# Fitting a nanobody to a PIN domain

How do you cover a protein surface where oily side chains lie among polar ones? Burying hydrocarbon pays, but a polar group stripped of water needs a new partner. This is the problem posed by a largely helical site on a PIN domain-containing protein from Actinomycetota.

Target: MITTAIDSNILIDILFNDQEFAADSAAALTSSSMQGAVVICSVVIAEVAGYFPQAEAAQKFFSGIDAGITALDTKGAISAGQIWRHRSQKDRTRILPDYIVAAHAVEFADRLLTRDAGFTRMNVPGLVVVSPESLLA

Starting nanobody: QVQLVQSGGGLVQAGGSLRLSCAASVRTFSLYSMGWYRQAPGKQRELVADITIVGYTNYADSGKGRFTISRDNAKNTVYLQMNRLKPEDTAVYYCHALKQLGGRVEAWGQGTQVTVSS

Co-folded model of the target and the binder:
Amino acid sequence: MITTAIDSNILIDILFNDQEFAADSAAALTSSSMQGAVVICSVVIAEVAGYFPQAEAAQKFFSGIDAGITALDTKGAISAGQIWRHRSQKDRTRILPDYIVAAHAVEFADRLLTRDAGFTRMNVPGLVVVSPESLLA
Amino acid sequence: QVQLVQSGGGLVQAGGSLRLSCAASVRTFSLYSMGWYRQAPGKQRELVADITIVGYTNYADSGKGRFTISRDNAKNTVYLQMNRLKPEDTAVYYCHALKQLGGRVEAWGQGTQVTVSS
């Protein structure tokens, strides 16, 4: 049983039926739900929900995923803020929400599913990053 | 599992308009990307327009500016408004539904003939 946290870009690929990525992102999400639990951070939920014209439509979308634990606790949030404060010069464009997503994945999941390879460079202790390509290989 | 019931085709003179409709037999219609394809005799089926679950639209060059895709999630229906029709728009038009969330489901309508006379 493997618990997988889902980053926004996986869901956004599905929302827009992205010609390049949607099929792999959808397959990776399905594979993750067959291997164990799926969790989605509330930051990701907020970002994705913002694409829907109505809250009801967003709620239906997330109900279809059967995702668990959505909020980061105080301990995880403090950790995210400290790692963000000490981020390297190369990571200066990384915004705090990305560190919250990473910290949530470390606390509540075994891995983070994302197409953003930059998560590996953020130096978040304990973060395991998988892409749709690597998960499906 | 998904049944797509198409309506609205027929014979029209060049320069005229038609509106195609496609009603879906699902409770989760809002989770489907919907589209319209067409196939003329002896040609491959080609995309005309599609619309995502968030309402973003895409159009093939052949109908861009003349055709409008829309959806009504309350009625489980997708529409194709076709204006300024040309004889080269003559084809069988197919409704297409795709849901990727929760396992891939794909379905096609039976087709609707559109004939544009000069």
């Amino acid at each position: 049983m493997i618990t997988t946290a889902i980053d926004s870009n996986i869901l956004i690929d599905i929302l827009f039926n992205d010609q390049e990525f949607a099929a792999d992102s959808a397959a990776a999400l399905t594979s993750s739900s067959m291997q164990g639990a799926v969790v989605i951070c509330s930051v990701v939920i907020a970002e994705v929900a913002g694409y829907f014209p109505q809250a009801e439509a967003a709620q239906k979308f997330f109900s279809g995923i059967d995702a668990g634990i959505t909020a980061l606790d105080t301990k995880g949030a403090i950790s995210a803020g400290q790692i963000w404060r000490h981020r390297s010069q190369k990571d200066r464009t990384r915004i705090l929400p990305d560190y919250i997503v990473a910290a949530h994945a470390v606390e509540f999941a075994d891995r983070l599913l994302t197409r953003d390879a930059g998560f590996t460079r953020m130096n978040v202790p304990g973060l395991v990053v998988v892409s749709p390509e690597s998960l499906l290989a | 599992q998904v049944q797509l019931v198409q309506s609205g085709g027929g014979l029209v003179q060049a320069g005229g308009s038609l509106r195609l409709s496609c009603a879906a037999s699902v409770r989760t219609f809002s989770l489907y990307s919907m589209g319209w394809y067409r196939q003329a005799p002896g040609k491959q089926r080609e995309l005309v327009a599609d619309i995502t679950i968030v309402g973003y639209t895409n159009y093939a060059d052949s109908g861009k500016g003349r055709f409008t895709i829309s959806r009504d999630n309350a009625k489980n229906t997708v529409y194709l408004q076709m204006n300024r029709l040309k004889p080269e728009d003559t084809a069988v038009y197919y409704c297409h539904a795709l849901k990727q969330l929760g396992g891939r489901v794909e379905a096609w309508g039976q087709g609707t003939q559109v004939t544009v006379s000069s």

All structures and effects on binding here are computed estimates, not measurements. Numbering runs sequentially along each chain and follows no antibody scheme. Substitutions are always in the nanobody, and each variant is built on and compared with the incumbent, the best design so far.

## 1. Thr52Met

Problem: Is Thr52Met expected to be affinity-enhancing or affinity-reducing?

Solution: Expected to be strongly reducing. Thr52, in CDR2, rests against target Phe16, whereas the methionine variant cannot be placed reliably. The longer side chain may not fit.

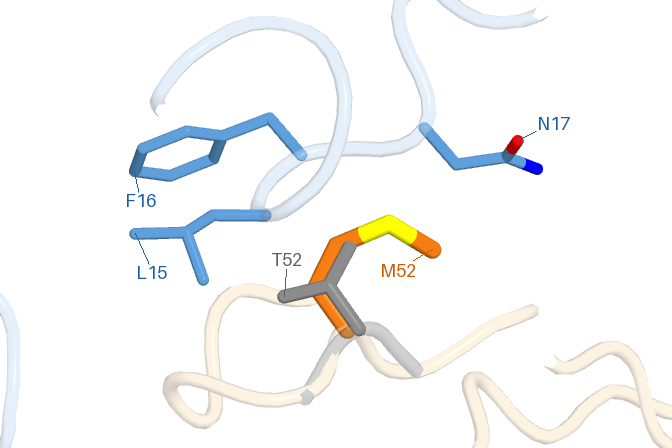
Thr52Met near target Leu15, Phe16 and Asn17, with the old side chain gray, the new one orange and target residues blue. Throughout, dashed lines are the polar contacts of just the one model drawn; the description keeps to bonds found in a majority of the models.

## 2. Val54Leu, Tyr56Glu, Leu101Asp

Problem: Suppose Val54Leu, Tyr56Glu and Leu101Asp were present. Would the predicted binding be poorer?

Solution: Yes, far poorer. In CDR2, Val54 nestles among target Leu15, Phe16, Tyr51 and Phe52, and Tyr56 meets Phe16. CDR3's Leu101 covers target Phe61, Gly64 and Ile65. No dependable complex emerges afterward. Carboxylates beside hydrophobic surfaces could be costly, but no substitution can be singled out.

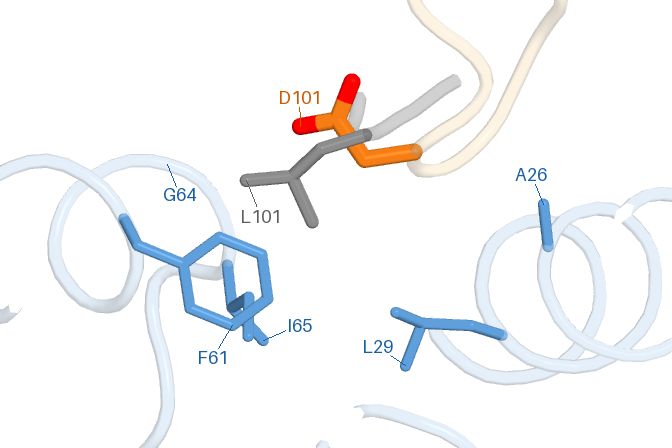
Leu101Asp, overlaid on the earlier pose, near target Leu29, Phe61 and Ile65.

## 3. Leu101Arg

Problem: Quick sanity check on Leu101Arg: predicted gain, loss, or wash?

Solution: A large loss, with the binding mode left uncertain. Leucine's spot against target Phe61 and Ile65 probably suits compact hydrocarbon better than a long, charged side chain.

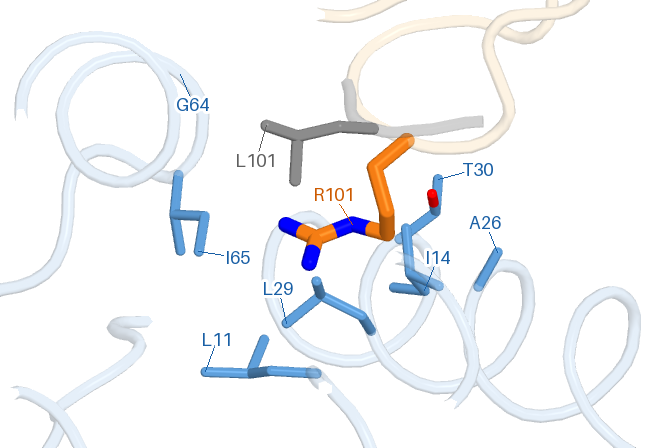
Leu101Arg, overlaid on the earlier pose, near target Ile14, Leu29 and Ile65.

## 4. Leu31Pro

Problem: How would Leu31Pro change the modelled interaction with the target?

Solution: It would weaken it greatly. CDR1's Leu31 leans on target Phe61, but the variant finds no convincing placement. Proline has less reach and may also distort the loop.

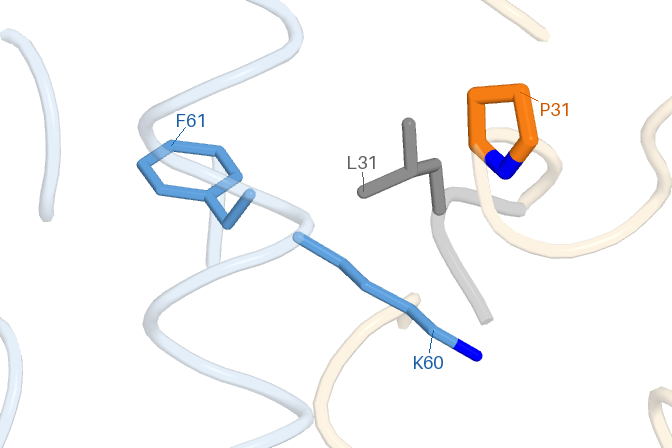
Leu31Pro beside target Lys60 and Phe61.

## 5. Thr52Phe

Problem: Is the predicted interaction likely to be reinforced by Thr52Phe?

Solution: No, likely badly undermined. A ring might in principle stack on threonine's neighbor, target Phe16, yet no trustworthy arrangement appears. As with methionine, space seems short.

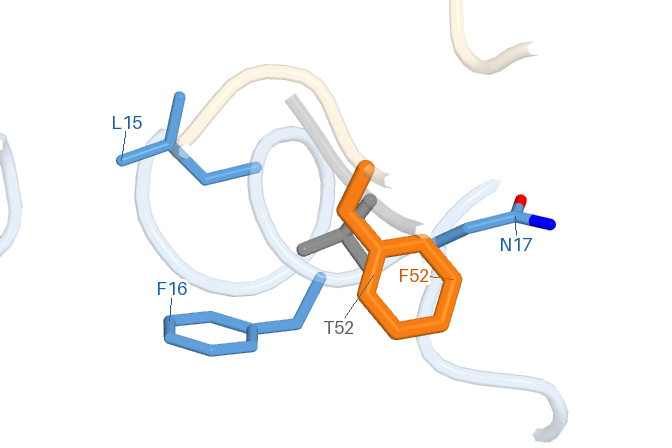
Thr52Phe near target Leu15, Phe16 and Asn17.

## 6. Tyr56Lys

Problem: Should Tyr56Lys raise or lower the predicted affinity?

Solution: Neither, so the incumbent stays. Lysine lies against target Phe16 as tyrosine does. Its methylene groups can presumably replace the ring while its charge stays in water.

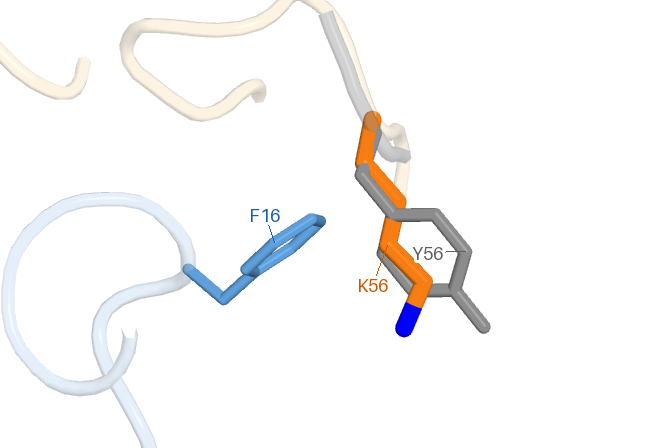
Tyr56Lys beside target Phe16.

## 7. Thr52Gln

Problem: Suppose Thr52Gln were present. Would we expect a poorer binder?

Solution: Yes, a much poorer one, with no clear docking geometry. Polar, aliphatic and aromatic replacements all fare badly beside target Phe16, suggesting that threonine's small, branched shape matters.

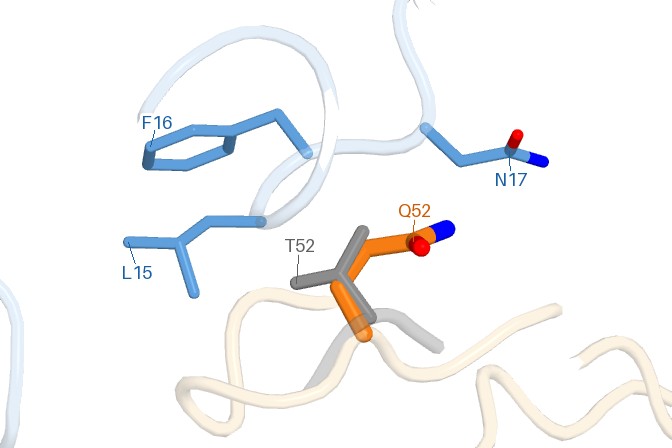
Thr52Gln near target Leu15, Phe16 and Asn17.

## 8. Gln100Thr

Problem: A quick check on Gln100Thr: computed gain, loss, or wash?

Solution: Loss. CDR3's Gln100 hydrogen-bonds to target Asn17 and contacts Ala22. Threonine only grazes target Ile14, Asn17 and Ala26, and is apparently too short to keep the bond.

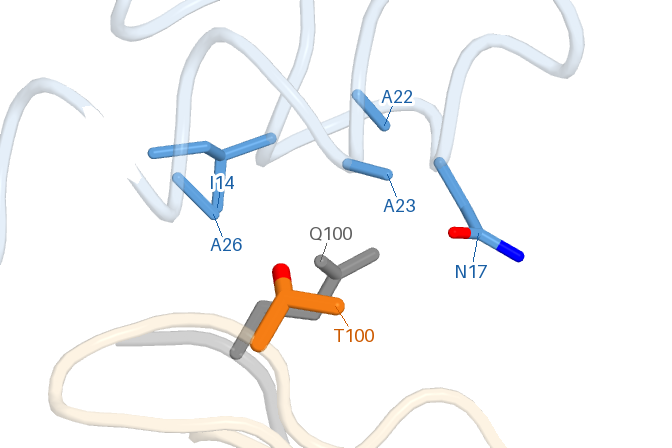
Gln100Thr near target Ile14, Asn17, Ala22 and Ala26.

## 9. Val54Trp

Problem: How would Val54Trp change predicted binding?

Solution: It would weaken it severely. Valine fits among target Leu15, Phe16, Tyr51 and Phe52, while the tryptophan variant has no reliable position. The indole probably overfills this hydrophobic hollow.

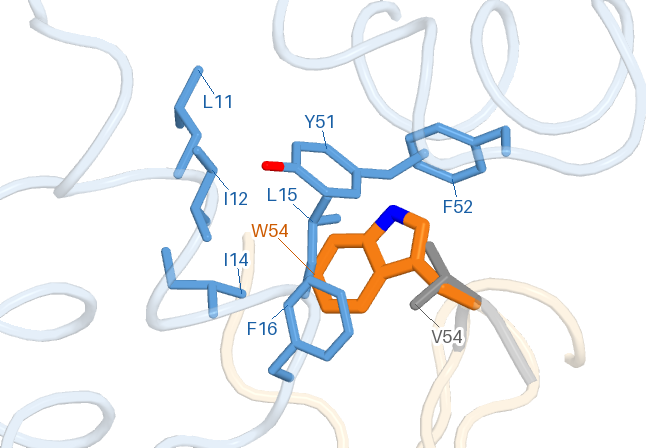
Val54Trp, overlaid on the earlier pose, among target Leu15, Phe16, Tyr51 and Phe52.

## 10. Leu31Tyr

Problem: Is Leu31Tyr likely to reinforce the modelled interaction?

Solution: No, likely to undermine it. Leucine's contact with target Phe61 gives way to an uncertain complex. A rigid ring, like proline, may be a poor match for leucine's shape.

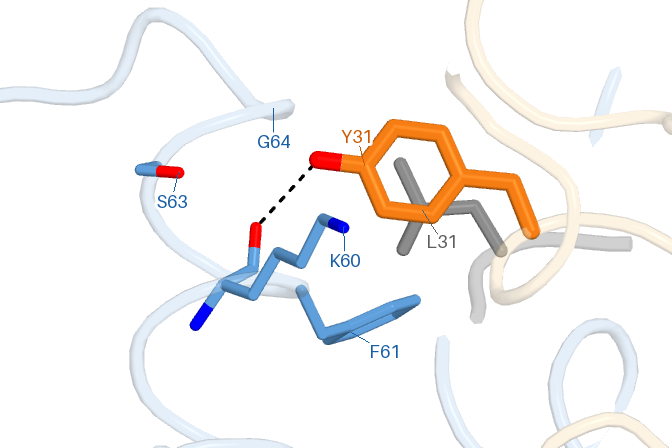
Leu31Tyr beside target Lys60 and Phe61.

## 11. Leu101Tyr

Problem: Is Leu101Tyr expected to enhance or reduce affinity?

Solution: Expected to reduce it. Tyrosine keeps leucine's partners and adds target Ile14, while nanobody Thr52 gains a hydrogen bond to the backbone of target Leu15. However, nanobody Leu31 shifts from target Phe61 to Lys60. The ring's bulk may cost more than the new contacts return.

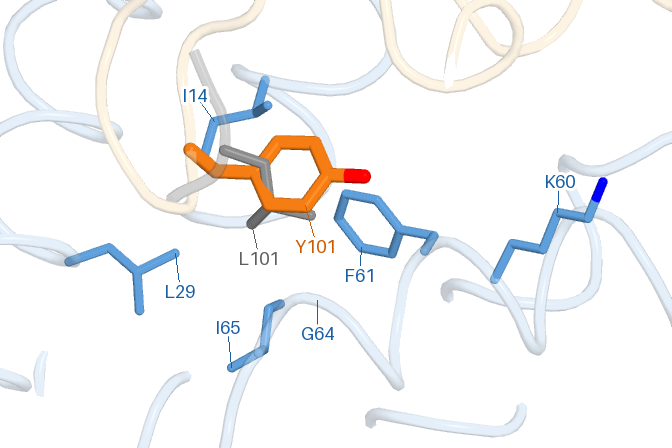
Leu101Tyr near target Ile14, Phe61, Gly64 and Ile65.

## 12. Ser33Asn

Problem: Suppose Ser33Asn were present. Would the predicted binding be poorer?

Solution: No, better, and this variant becomes the incumbent. The CDR1 serine scarcely reaches target Asn17, whereas asparagine settles against it. A little extra length plausibly closes a gap beside a polar partner.

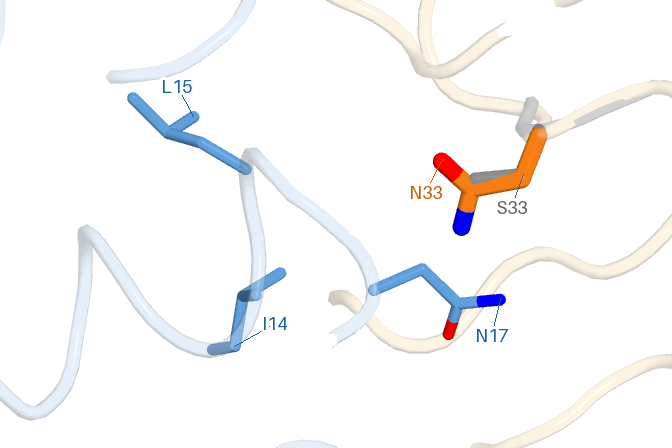
Ser33Asn near target Ile14, Leu15 and Asn17.

## 13. Leu31Phe, Val54Phe, Leu101Pro

Problem: Leu31Phe, Val54Phe and Leu101Pro together: predicted gain, loss, or wash?

Solution: A heavy loss, leaving no credible complex. Aliphatic side chains that meet target Phe61 and the hollow by Phe16 are all reshaped at once. Hydrophobicity alone seems insufficient, though blame cannot be apportioned.

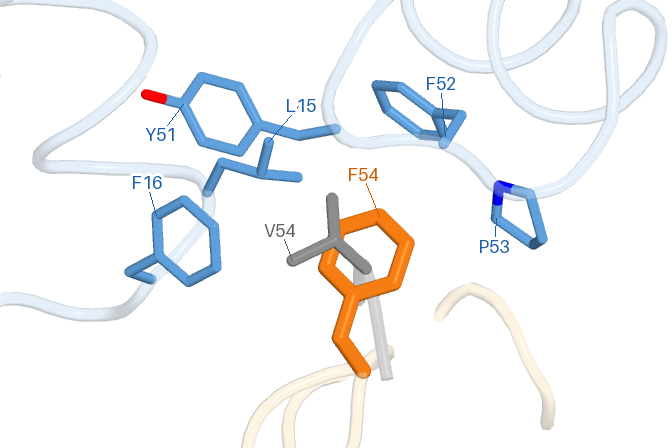
Val54Phe among target Leu15, Phe16, Tyr51 and Phe52.

## 14. Asn33Gln

Problem: How would Asn33Gln change the computed interaction?

Solution: It would weaken it. Glutamine keeps the contact with target Asn17 and adds a hydrogen bond, but nanobody Ile53 loses target Phe61. The extra methylene may nudge the nanobody out of place, making asparagine the better length.

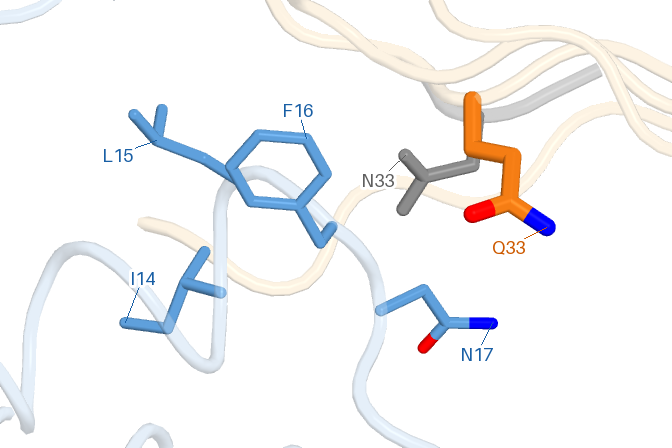
Asn33Gln near target Leu15, Phe16 and Asn17.

## 15. Leu101Ile

Problem: Is predicted binding likely to be reinforced by Leu101Ile?

Solution: No, likely left as is, and the incumbent stays. Isoleucine retains target Phe61, Gly64 and Ile65 and adds Ile14, while nanobody Gln100 loses its hydrogen bond to target Asn17. These changes may roughly cancel.

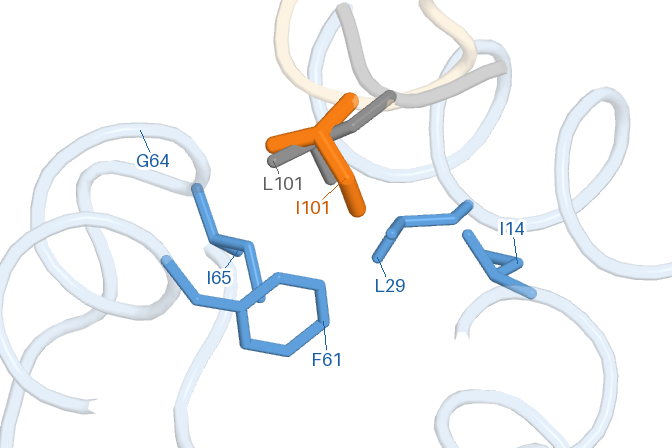
Leu101Ile near target Ile14, Phe61, Gly64 and Ile65.

## 16. Gly55Asp

Problem: Is Gly55Asp expected to be affinity-enhancing or affinity-reducing?

Solution: Expected to be enhancing, so Asp55 joins Asn33 in the incumbent. The CDR2 glycine has no lasting target contact, and aspartate merely brushes target Pro53. The contacts do not explain the gain.

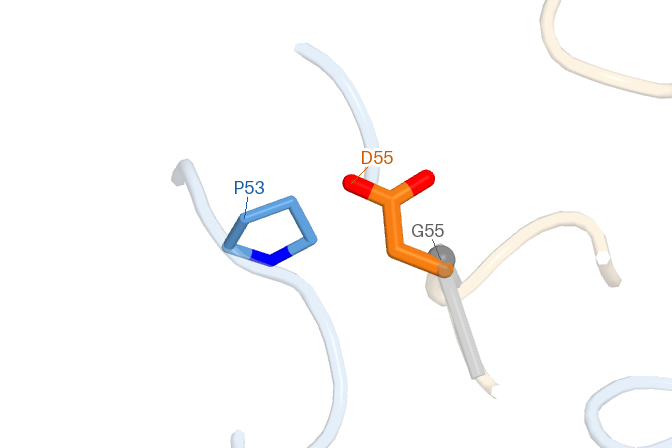
Gly55Asp beside target Pro53.

## 17. Ser30Gln, Leu101Ile, Gly102Val

Problem: Suppose Ser30Gln, Leu101Ile and Gly102Val were present. Would we predict a poorer binder?

Solution: Yes, a poorer one. In CDR1, Gln30 firms up serine's faint contact with target Lys60. In CDR3, Ile101 trades target Gly64 for Ile14. Val102 only skims target Thr30, as glycine does, along with Ser33, Gly64 and Ile65.

The backbone of nanobody Gly103 gains a hydrogen bond to target Thr30, but Gln100 loses its bond to target Asn17. Isoleucine alone loses that bond without a net penalty, so the cause remains unclear.

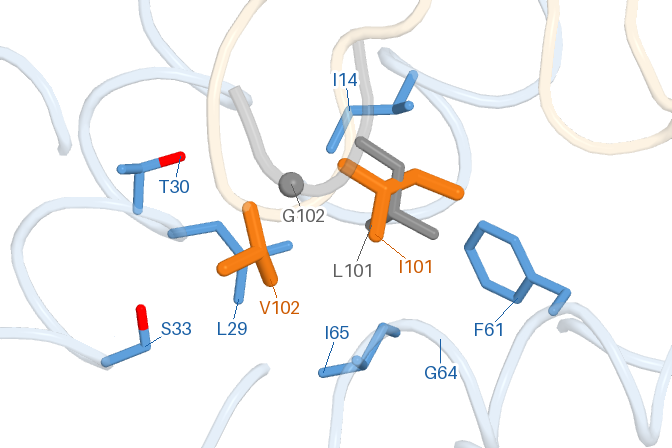
Leu101Ile and Gly102Val near target Ile14, Thr30, Phe61 and Ile65.

## 18. Lys99Tyr, Leu101Ile, Gly102Val

Problem: Quick sanity check on Lys99Tyr, Leu101Ile and Gly102Val: predicted gain, loss, or wash?

Solution: Gain, and all are carried forward. In CDR3, Tyr99 lightly touches target Gly64, where lysine makes no steady contact. Ile101 holds target Phe61 and Ile65, and Val102 now sits firmly on target Leu29 and Ile65.

Nanobody Gln100 keeps its bond to target Asn17 and meets Ala26, the Gly103 backbone bonds to target Thr30, and nanobody Leu31 adds target Lys60. The loop seems better seated, but no single substitution earns the credit: this variant differs from the previous one at both positions 30 and 99.

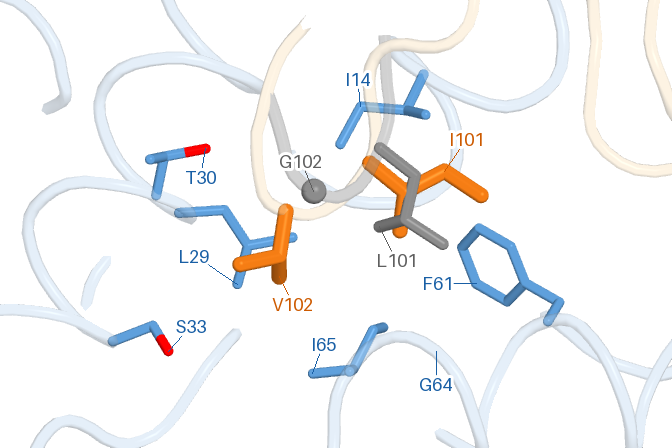
Leu101Ile and Gly102Val near target Leu29, Thr30, Phe61 and Ile65.

## What this target wants

The best design carries Ser33Asn, Gly55Asp, Lys99Tyr, Leu101Ile and Gly102Val. It has a confidently modelled interface and is predicted to bind far better than the start.

Final nanobody: QVQLVQSGGGLVQAGGSLRLSCAASVRTFSLYNMGWYRQAPGKQRELVADITIVDYTNYADSGKGRFTISRDNAKNTVYLQMNRLKPEDTAVYYCHALYQIVGRVEAWGQGTQVTVSS

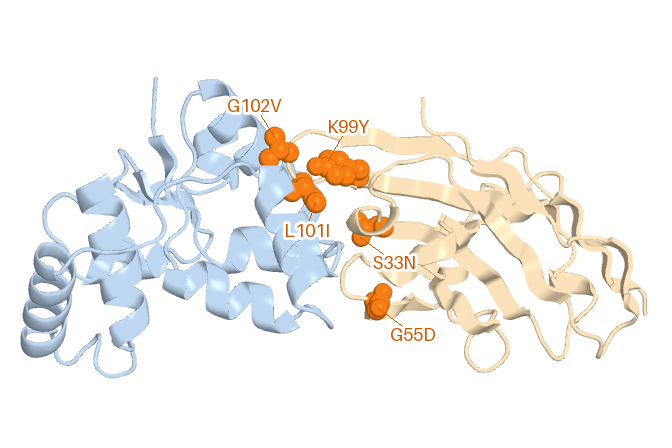
The final complex, with the target pale blue, the nanobody pale orange and substituted side chains as orange spheres.

The predictions favor compact, branched side chains on the hydrophobic surfaces. Nanobody Thr52, Ile53 and Val54 cover the region around target Leu15 and Phe16, with Thr52 also bonding to the Leu15 backbone. Nanobody Leu31 and leucine or isoleucine at 101 cover target Phe61. Position 56 accepts tyrosine or lysine.

Around target Asn17, they favor amides of the right reach: nanobody Asn33 and Gln100. Asp55 helps for unclear reasons. Val102, against target Leu29 and Ile65, is favored only in the combination with Tyr99 and Ile101, where the Gly103 backbone also bonds to target Thr30.

They disfavor larger side chains at nanobody position 52, tryptophan at 54, proline or tyrosine at 31, and arginine or tyrosine at 101. An added contact or hydrogen bond is no assurance of a predicted gain, especially when a contact with target Phe61 is lost in exchange.